A binder for this site on a tyrosine-type recombinase/integrase from Lactobacillaceae faced a mixed chemical surface. Several helices and a short loop placed aliphatic and aromatic side chains among aspartates and glutamates, so groups that are easily buried lay alongside groups that are costly to take out of water.

The target sequence was: MSNMNAVIKKQENGTWAFRASLKFDPKTGKRIQRRRSGFRTKAEAKDAYYKLLATDFKTLRQKEEHLVNFEDFVENTFKPWYKTQVKIQTFDDRSRLMKRYFKEFWNMKITAFDSLTVQKWQNSLLEGHSALYARRIFMTLSMVLQRAVTLEVIPKNPARIVGNIKAYQPEIDFWTKEEFEKVIAAASVDSFPDHFTFVCVWISFMTGLRSGEAKALQWEDLDWDNHTITVNKTVIRKGIDKFFFSTPKTKSGYRTLSLDQQTMDILLAWYEDQRIMNKSSFILSMDGLPLAQSSLAKMVDSAAEKAHVHRITVHALRHSHASLLIHMGENPLRIKERLGHADVRTTLGIYGHLYPNSNVEIAERLGNLIMAPQNVK

The starting design, a 66-residue minibinder that met the target with two helices, was: MDLFRVRNFTSMEEWREWRAEMRRELEALKRRGSPDYRRARRAYLRATFRSLLNLIRYNFRRSRRR

Predicted starting complex, target first:
């Protein structure tokens, strides 16, 4: 630091002033100077001088980092790191989103992303896409910018300041027990494809498996003696004849489910039919290949139409299973384990609103528990 | 031989016992090399699935009456 007496000077009006020589302006390349005056004491001027110098160093470091080109950051910094953090399919899916939707940003400096720019872009996504898809695209930008924050390339994430797109879905969609029973009552019984459709819908509802987990089930995963099925993989189809297995992302995805006797009887009847008509190592297979996602969606749509129940997505069969467990009064920790959630907060975050919260119901349950012993049939 | 007709059962145990008996009959036809084996096998598959589904539907109606 230079001599303080040469930098800080007393003015004719009795107050103190200074002129600070700062770093170069990145736009002009010229040294920035700032004057501050009106300090009552030399000590106040000195404190302001050092504060201004400290702020200048931080600001100049940020300006140097803001010269980073967005495309260079994505391709040379974000993607190489991200590839090590996620499974290859997740990486490929996100890379395709970036290629399709970040084209207008490729020549931008990363610091050109401010909250107003990001909000305008978010609005444009909503004009062209569903809220769910637009939210996924927006989240991808937020992930890239958050990495830039972590690496100190930018000070704040403008996508997080704007916030995620809200999906206006008032509640999780599902079939009730009564709706599922209508679906089963309306099921066709005439053919091998009818048998297959019945088994696909029944297994999906009664196990609550993710569609990739259900499609990956093999007969070797079924224990005929202990009435269990082991969940240890998912399957993804990459074309007409191509598929590959993937392991669960977390330890909690590895689980063994107990099956009721009726489900075991259904599986036995299906096993025999499949062995004769077109055998496969996969449980949910009619043609020797794992069930395709589009085929399962068509089965669920057709089942809903035949039964005159509202349409749901394939994933909503899993919601239906969870809803039924909650209706039965099952403990959230047990639901978490059956669904393969790593954290009970995930289960409660998705389904917690389905639990009854009435003090009247609590009082009735307490009275029944204490005062009403079980009758034997 | 129409032994594999669709039947109305009142319990899953009845269905399982019937299926096991029909399976034994089917295996006997196979061991004898009967020309009827393939036809009987198809009838067995149809009867077991239809009877099972009818029983499941019956159980749904019963549970609603409680």
């Amino acid at each position: 630091m230079s001599n303080m007496n040469a930098v800080i000077k007393k003015q004719e009006n009795g107050t103190w002033a200074f002129r600070a020589s700062l770093k170069f302006d990145p736009k002009t390349g010229k040294r920035i100077q700032r004057r501050r005056s009106g300090f009552r004491t030399k000590a106040e001027a000195k404190d302001a001088y050092y504060k201004l110098l400290a702020t200048d160093f931080k600001t100049l470091r940020q300006k140097e980092e803001h010269l980073v080109n967005f495309e260079d950051f994505v391709e040379n910094t974000f993607k190489p790191w991200y590839k090590t953090q996620v499974k290859i399919q997740t990486f490929d899916d996100r890379s395709r989103l970036m290629k399709r939707y970040f084209k207008e940003f490729w020549n931008m400096k990363i610091t050109a992303f401010d909250s107003l720019t990001v909000q305008k872009w978010q609005n444009s996504l909503l004009e062209g896409h569903s809220a769910l898809y637009a939210r996924r695209i927006f989240m991808t930008l937020s992930m890239v910018l958050q990495r830039a924050v972590t690496l100190e390339v930018i000070p704040k994430n403008p996508a997080r300041i704007v916030g995620n797109i809200k999906a206006y879905q008032p509640e999780i969609d599902f079939w009730t027990k009564e709706e599922f029973e209508k679906v089963i009552a309306a099921a066709s019984v005439d053919s091998f494809p009818d048998h297959f459709t019945f088994v696909c819908v029944w297994i999906s509802f009664m196990t609550g498996l993710r569609s990739g987990e259900a499609k990956a089930l093999q007969w070797e995963d079924l224990d005929w003696d202990n009435h269990t099925i082991t969940v240890n993989k998912t399957v993804i189809r990459k074309g007409i004849d191509k598929f590959f297995f993937s392991t669960p992302k977390t330890k909690s995805g590895y689980r063994t489910l107990s099956l009721d006797q009726q489900t075991m009887d259904i599986l036995l009847a299906w096993y025999e039919d499949q062995r004769i008509m077109n055998k496969s190592s996969f449980i949910l297979s009619m043609d020797g290949l794992p069930l395709a996602q589009s085929s399962l969606a068509k089965m669920v749509d057709s089942a809903a139409e035949k039964a005159h129940v509202h349409r749901i997505t394939v994933h909503a069969l899993r919601h239906s299973h969870a809803s039924l467990l909650i209706h039965m009064g099952e403990n959230p920790l047990r639901i978490k384990e059956r669904l393969g959630h790593a954290d009970v907060r995930t289960t409660l975050g998705i389904y917690g609103h389905l639990y009854p919260n009435s003090n009247v119901e609590i009082a009735e349950r307490l009275g029944n528990l204490i005062m009403a012993p079980q009758n034997v049939k | 031989m129409d032994l594999f007709r669709v039947r109305n059962f009142t319990s899953m145990e009845e269905w399982r016992e019937w299926r096991a008996e029909m399976r034994r009959e089917l295996e006997a036809l196979k061991r004898r090399g009967s020309p009827d084996y393939r036809r009987a096998r198809r009838a067995y598959l149809r009867a077991t699935f239809r009877s099972l589904l009818n029983l499941i539907r019956y159980n749904f109606r019963r549970s609603r009456r409680r």

All structures and binding effects described here came from computation, with none measured. A script chose the changes, making each variant from the best design so far, called the parent sequence.

The first variant changed S to R at position 63, near the end of the binder's second helix, and was predicted to be harmless but no improvement. Serine had only grazed target K177 and E181. Arginine formed a salt bridge with E181 but also approached the positive K177, while binder F60 lost contact with target W202. These effects may have cancelled, and serine stayed.

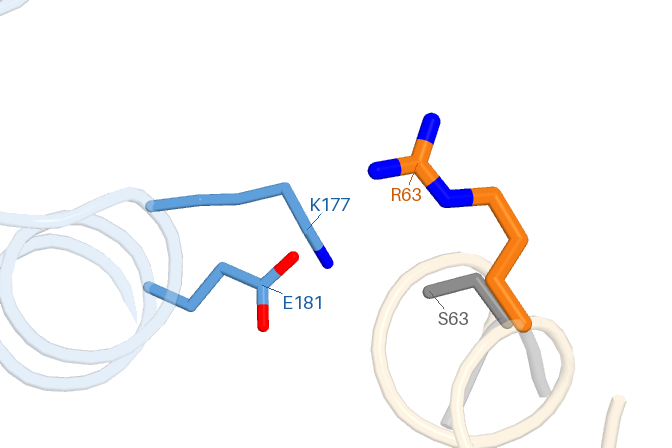
S to R at position 63 beside target K177 and E181, with the old side chain gray, the new one orange and target residues blue. These views use one predicted model apiece and draw its polar contacts as dashes; the text follows the consensus of the predictions, so the two can differ.

Changing L to F at position 52 together with L to A at position 53 was predicted to be very harmful. In the middle of the second helix, L52 had rested against target D265 and I266, and L53 against V189 and F198. The variant could not be placed reliably on the target. Crowding at one position or a cavity at the other could have been responsible, and both leucines were retained.

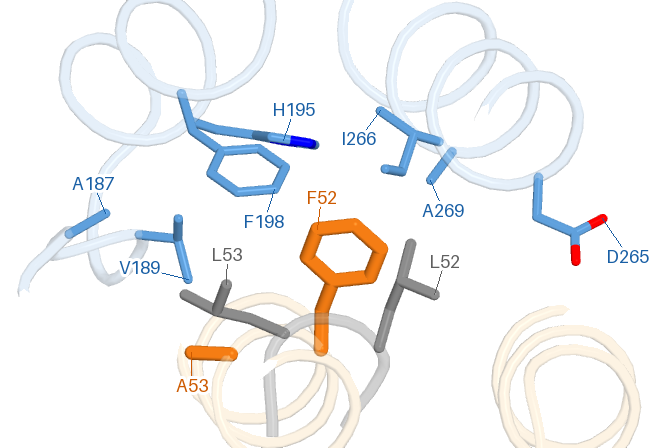
L to F at position 52 and L to A at position 53, with target residues including V189, F198, D265 and I266.

In the first helix, W to K at position 15 was also predicted to be very harmful. Tryptophan had lain against target D265, and although lysine might seem a natural partner for an aspartate, no dependable pose emerged. The ring may have supported the binder's own helix packing in a way that a flexible, charged chain could not. The change was dropped.

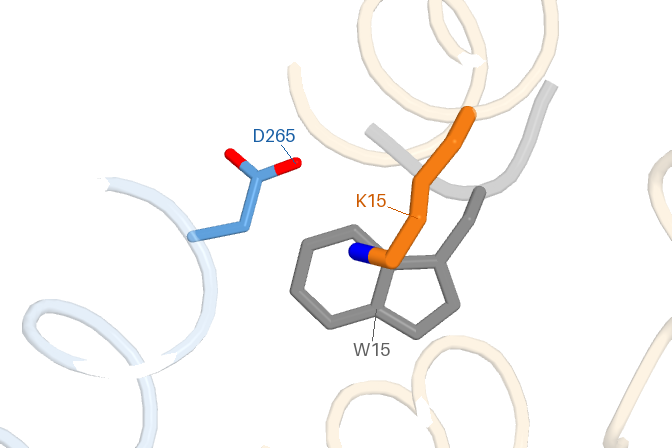
W to K at position 15, shown with target D265.

R to A at position 50, in the second helix, was predicted to be helpful. Arginine had touched V189 in the target loop and formed a salt bridge with D190. Alanine kept only the V189 contact, and binder R57 also lost a hydrogen bond to the backbone of target I184. These losses did not explain the gain, though a small, helix-favoring residue may have fitted more easily beside the loop. This variant became the parent sequence.

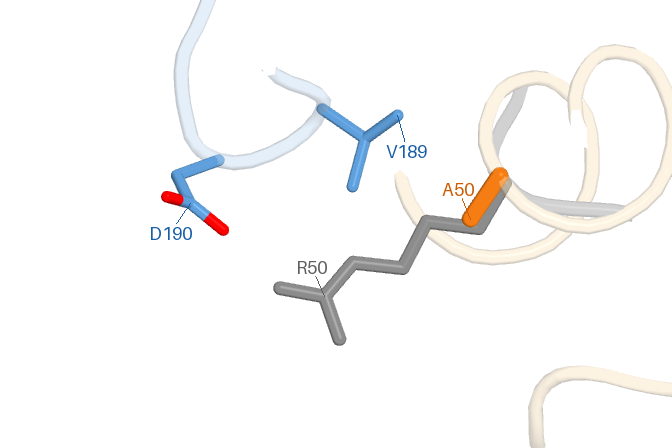
R to A at position 50, next to target V189 and D190.

The next variant paired R to Q at position 57 with N to Q at position 59, a combination predicted to be harmful. Binder R57 had hydrogen-bonded to the backbone of target A185 and A187, where a helix ran into the loop. Glutamine bonded to I184 and A185 instead, while position 59 merely brushed target Q262 either way. Losing arginine's reach or charge seemed the likelier cause, but the pair left that unresolved. Neither change was kept.

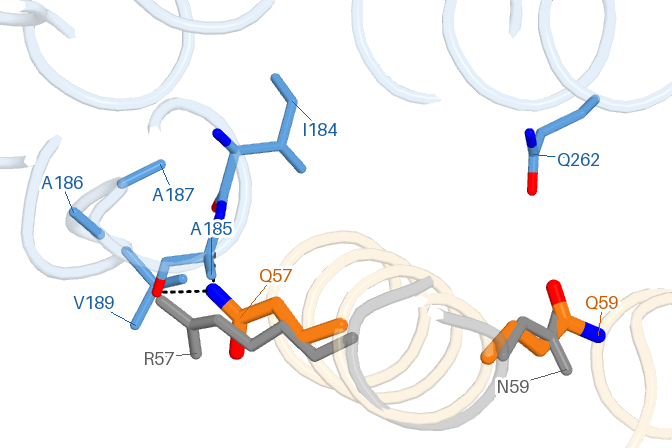
R to Q at position 57 and N to Q at position 59, with target residues including I184, A185, A187 and Q262.

Together, R to H at position 46 and A to F at position 50 were predicted to be harmful. Histidine gave up a salt bridge with target D273 for a glancing contact with V189, and phenylalanine lay against V189 just as alanine had. Elsewhere, binder R19 shifted from target L268 to A269 and D273, binder W15 left D265, and binder Y44 lost its hydrogen bond to E272. With so much rearranged, no single cause stood out, and the parent sequence remained.

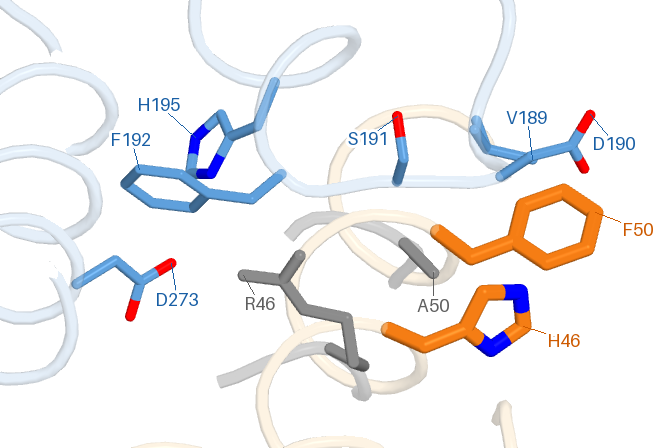
R to H at position 46 and A to F at position 50, with target residues including V189, D190 and D273.

For L to R at position 45, the predicted effect was neutral. Leucine had sat against target E272, D273 and I276. Arginine contacted D273, I276 and M277 and added a salt bridge to D273, while binder Y44 stopped packing against E272. This acidic stretch apparently accepted either side chain, and leucine stayed.

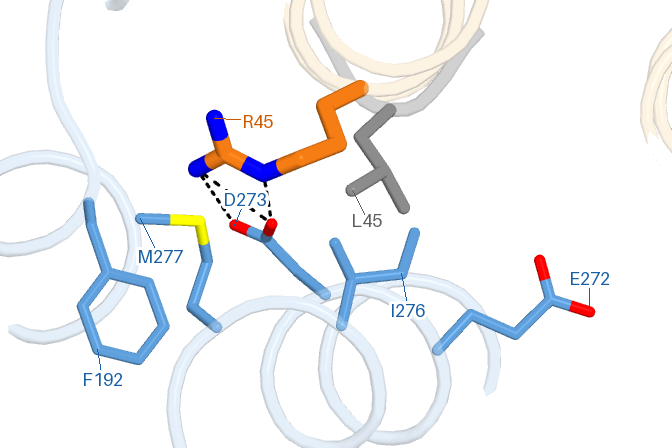
L to R at position 45, among target F192, E272, D273, I276 and M277.

A change of T to V at position 48 was predicted to be helpful. Threonine had made no consistent target contact, whereas valine lightly touched target A269, and binder L53 gained a contact with target I184. Replacing a hydroxyl with a methyl preserves shape while removing polarity, which may have let the second helix settle more snugly. V48 joined A50 in the parent sequence.

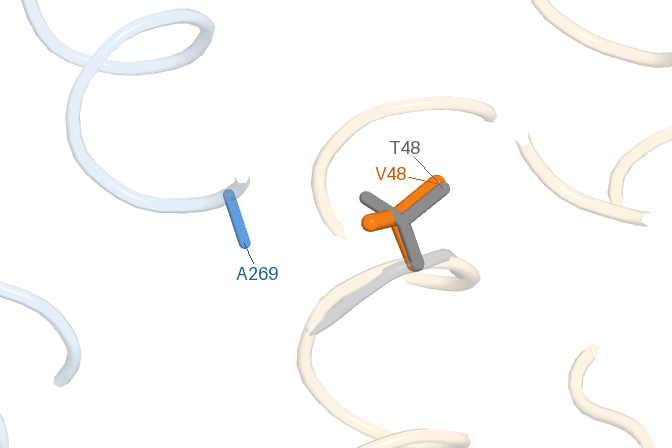
T to V at position 48, near target A269.

F to L at position 49 came with R to Y at position 64, and the pair was predicted to be harmful. Binder F49 had nestled against target V189, H195 and F198, and leucine kept the first two but exchanged F198 for A269. Tyrosine lost arginine's faint contacts with target E178 and E181, and binder W15, L45 and A50 each lost some packing. Leucine may have filled the aromatic patch less well, although its effect was not isolated. Both changes were discarded.

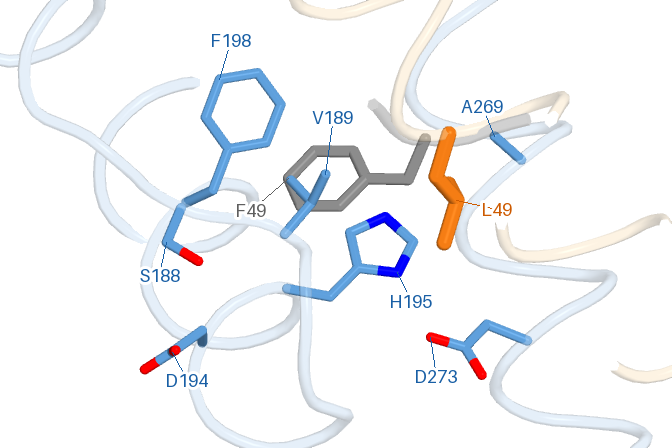
F to L at position 49, with target residues including V189, H195, F198 and A269.

On its own, R to F at position 57 was predicted to be very harmful. The ring still leaned on target A185 but could not donate arginine's hydrogen bonds to the backbone of A185 and A187. Taken with the glutamine variant, this suggested that the carbonyls at the end of the target helix preferred a long, positively charged donor. Arginine stayed.

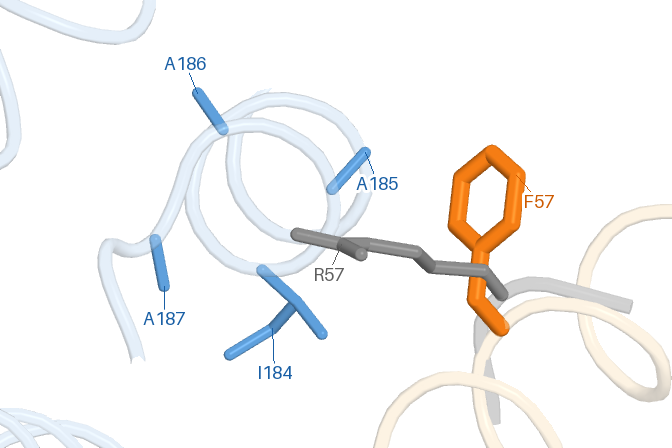
R to F at position 57, beside target I184, A185, A186 and A187.

The opposite exchange, F to R at position 60, was likewise predicted to be very harmful. Phenylalanine had covered target E181, I184 and W202, while arginine reached only E181, forming a salt bridge. The new charge pair apparently could not repay the lost nonpolar packing, and the change was rejected.

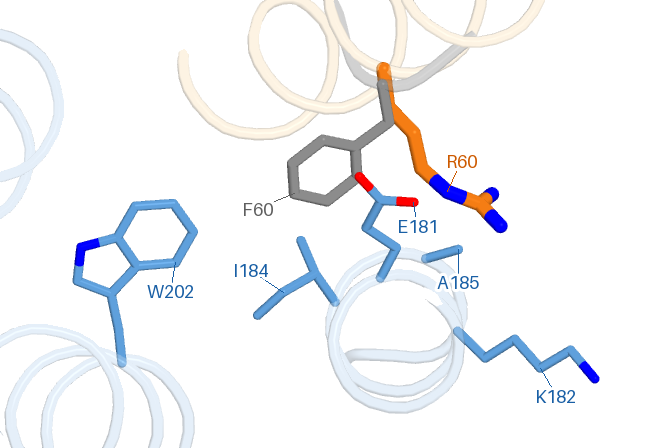
F to R at position 60, with target residues including E181, I184 and W202.

Combining W to Y at position 15 with L to V at position 53 was predicted to be helpful. Tyrosine gave up tryptophan's contacts with target D265 and A269, and valine kept V189 and F198 while releasing I184 and A187. Binder R16 lost some packing too, but R19 moved from target L268 to A269, hydrogen-bonding to its backbone and gaining a salt bridge with D273. The smaller side chains may have allowed the helices to reseat, though neither could be credited alone. Both entered the parent sequence.

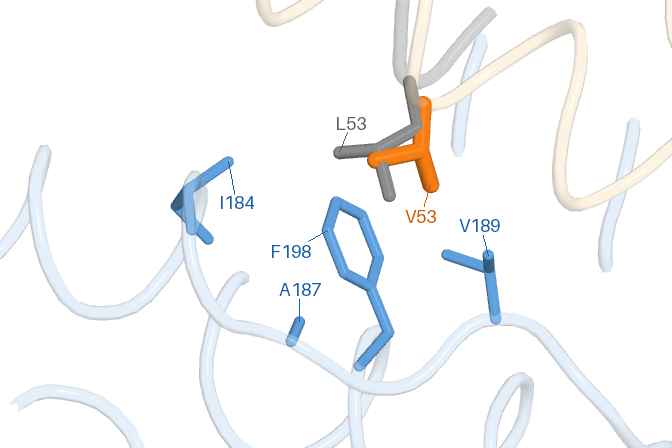
L to V at position 53, with target I184, A187, V189 and F198.

R to D at position 19, in the first helix, was predicted to be very harmful. Arginine had engaged target A269 and formed salt bridges with both E272 and D273. Aspartate held no lasting contact, probably because it was shorter and repelled by those carboxylates. Binder R23 picked up a salt bridge with E272, but this did not rescue the variant, and R19 stayed.

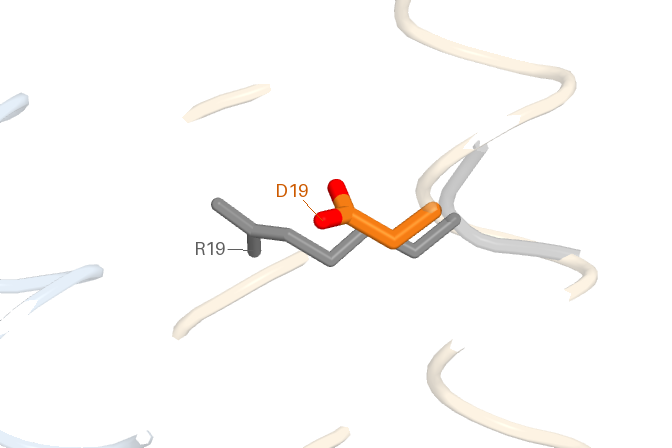
R to D at position 19, with the old binder laid onto the new pose and no target residue near enough to draw.

S to R at position 63 was tried again in the updated parent sequence and was predicted to be harmless, with no real gain. Here serine had no regular partner and arginine only skimmed target Q262, consistent with a position at the rim of the interface. The parent sequence stood.

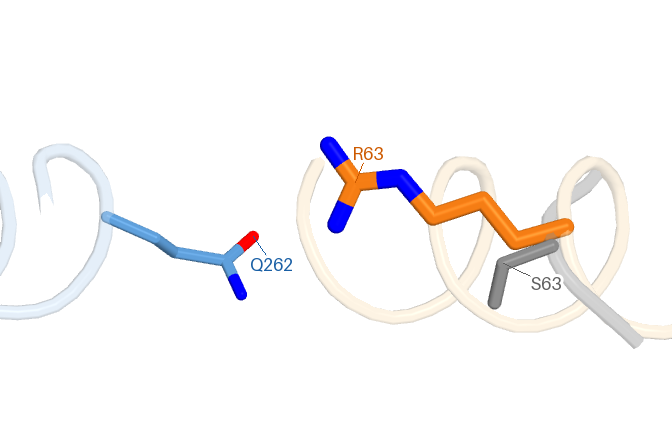
S to R at position 63, shown with target Q262.

The best design therefore carried W to Y at position 15, T to V at position 48, R to A at position 50 and L to V at position 53. It was predicted to be far better than the start, with a confidently modelled interface.

Its sequence was: MDLFRVRNFTSMEEYREWRAEMRRELEALKRRGSPDYRRARRAYLRAVFASLVNLIRYNFRRSRRR

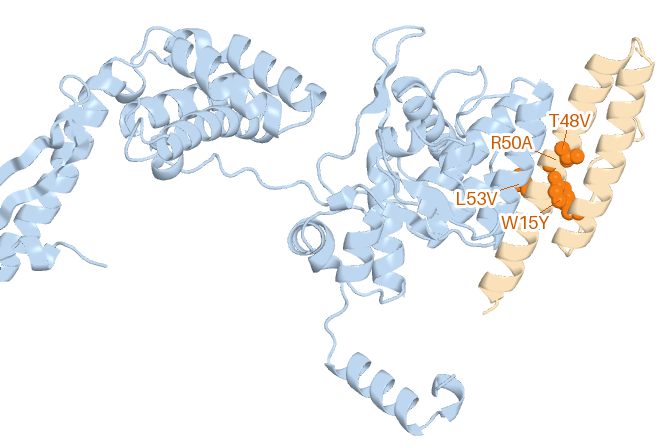
The whole final complex, with the target pale blue, the binder pale orange and side chains that differ from the start as orange spheres.

Against this target, the predictions favored a nonpolar stripe along the binder's second helix. Aromatic F49 met target V189, H195 and F198, and aromatic F60 met I184 and W202. Between them, aliphatic L52, V53 and the untested I56 covered a surface including target F198 and I266. Two binder arginines supplied the main polar anchors, R57 at the backbone of target I184, A185 and A187, and R19 at the acidic pair E272 and D273.

Around these, the predictions favored a small residue at binder position 50, valine at 48 and an aromatic ring at 15, while 45 and 63 tolerated arginine without benefit. They argued against lysine at 15, an acid at 19, losing the hydrogen bond donor at 57, trading the ring at 60 for a charge, and enlarging 52 while cutting 53 to alanine. Even on this acidic surface, an extra salt bridge was no guarantee of better predicted binding.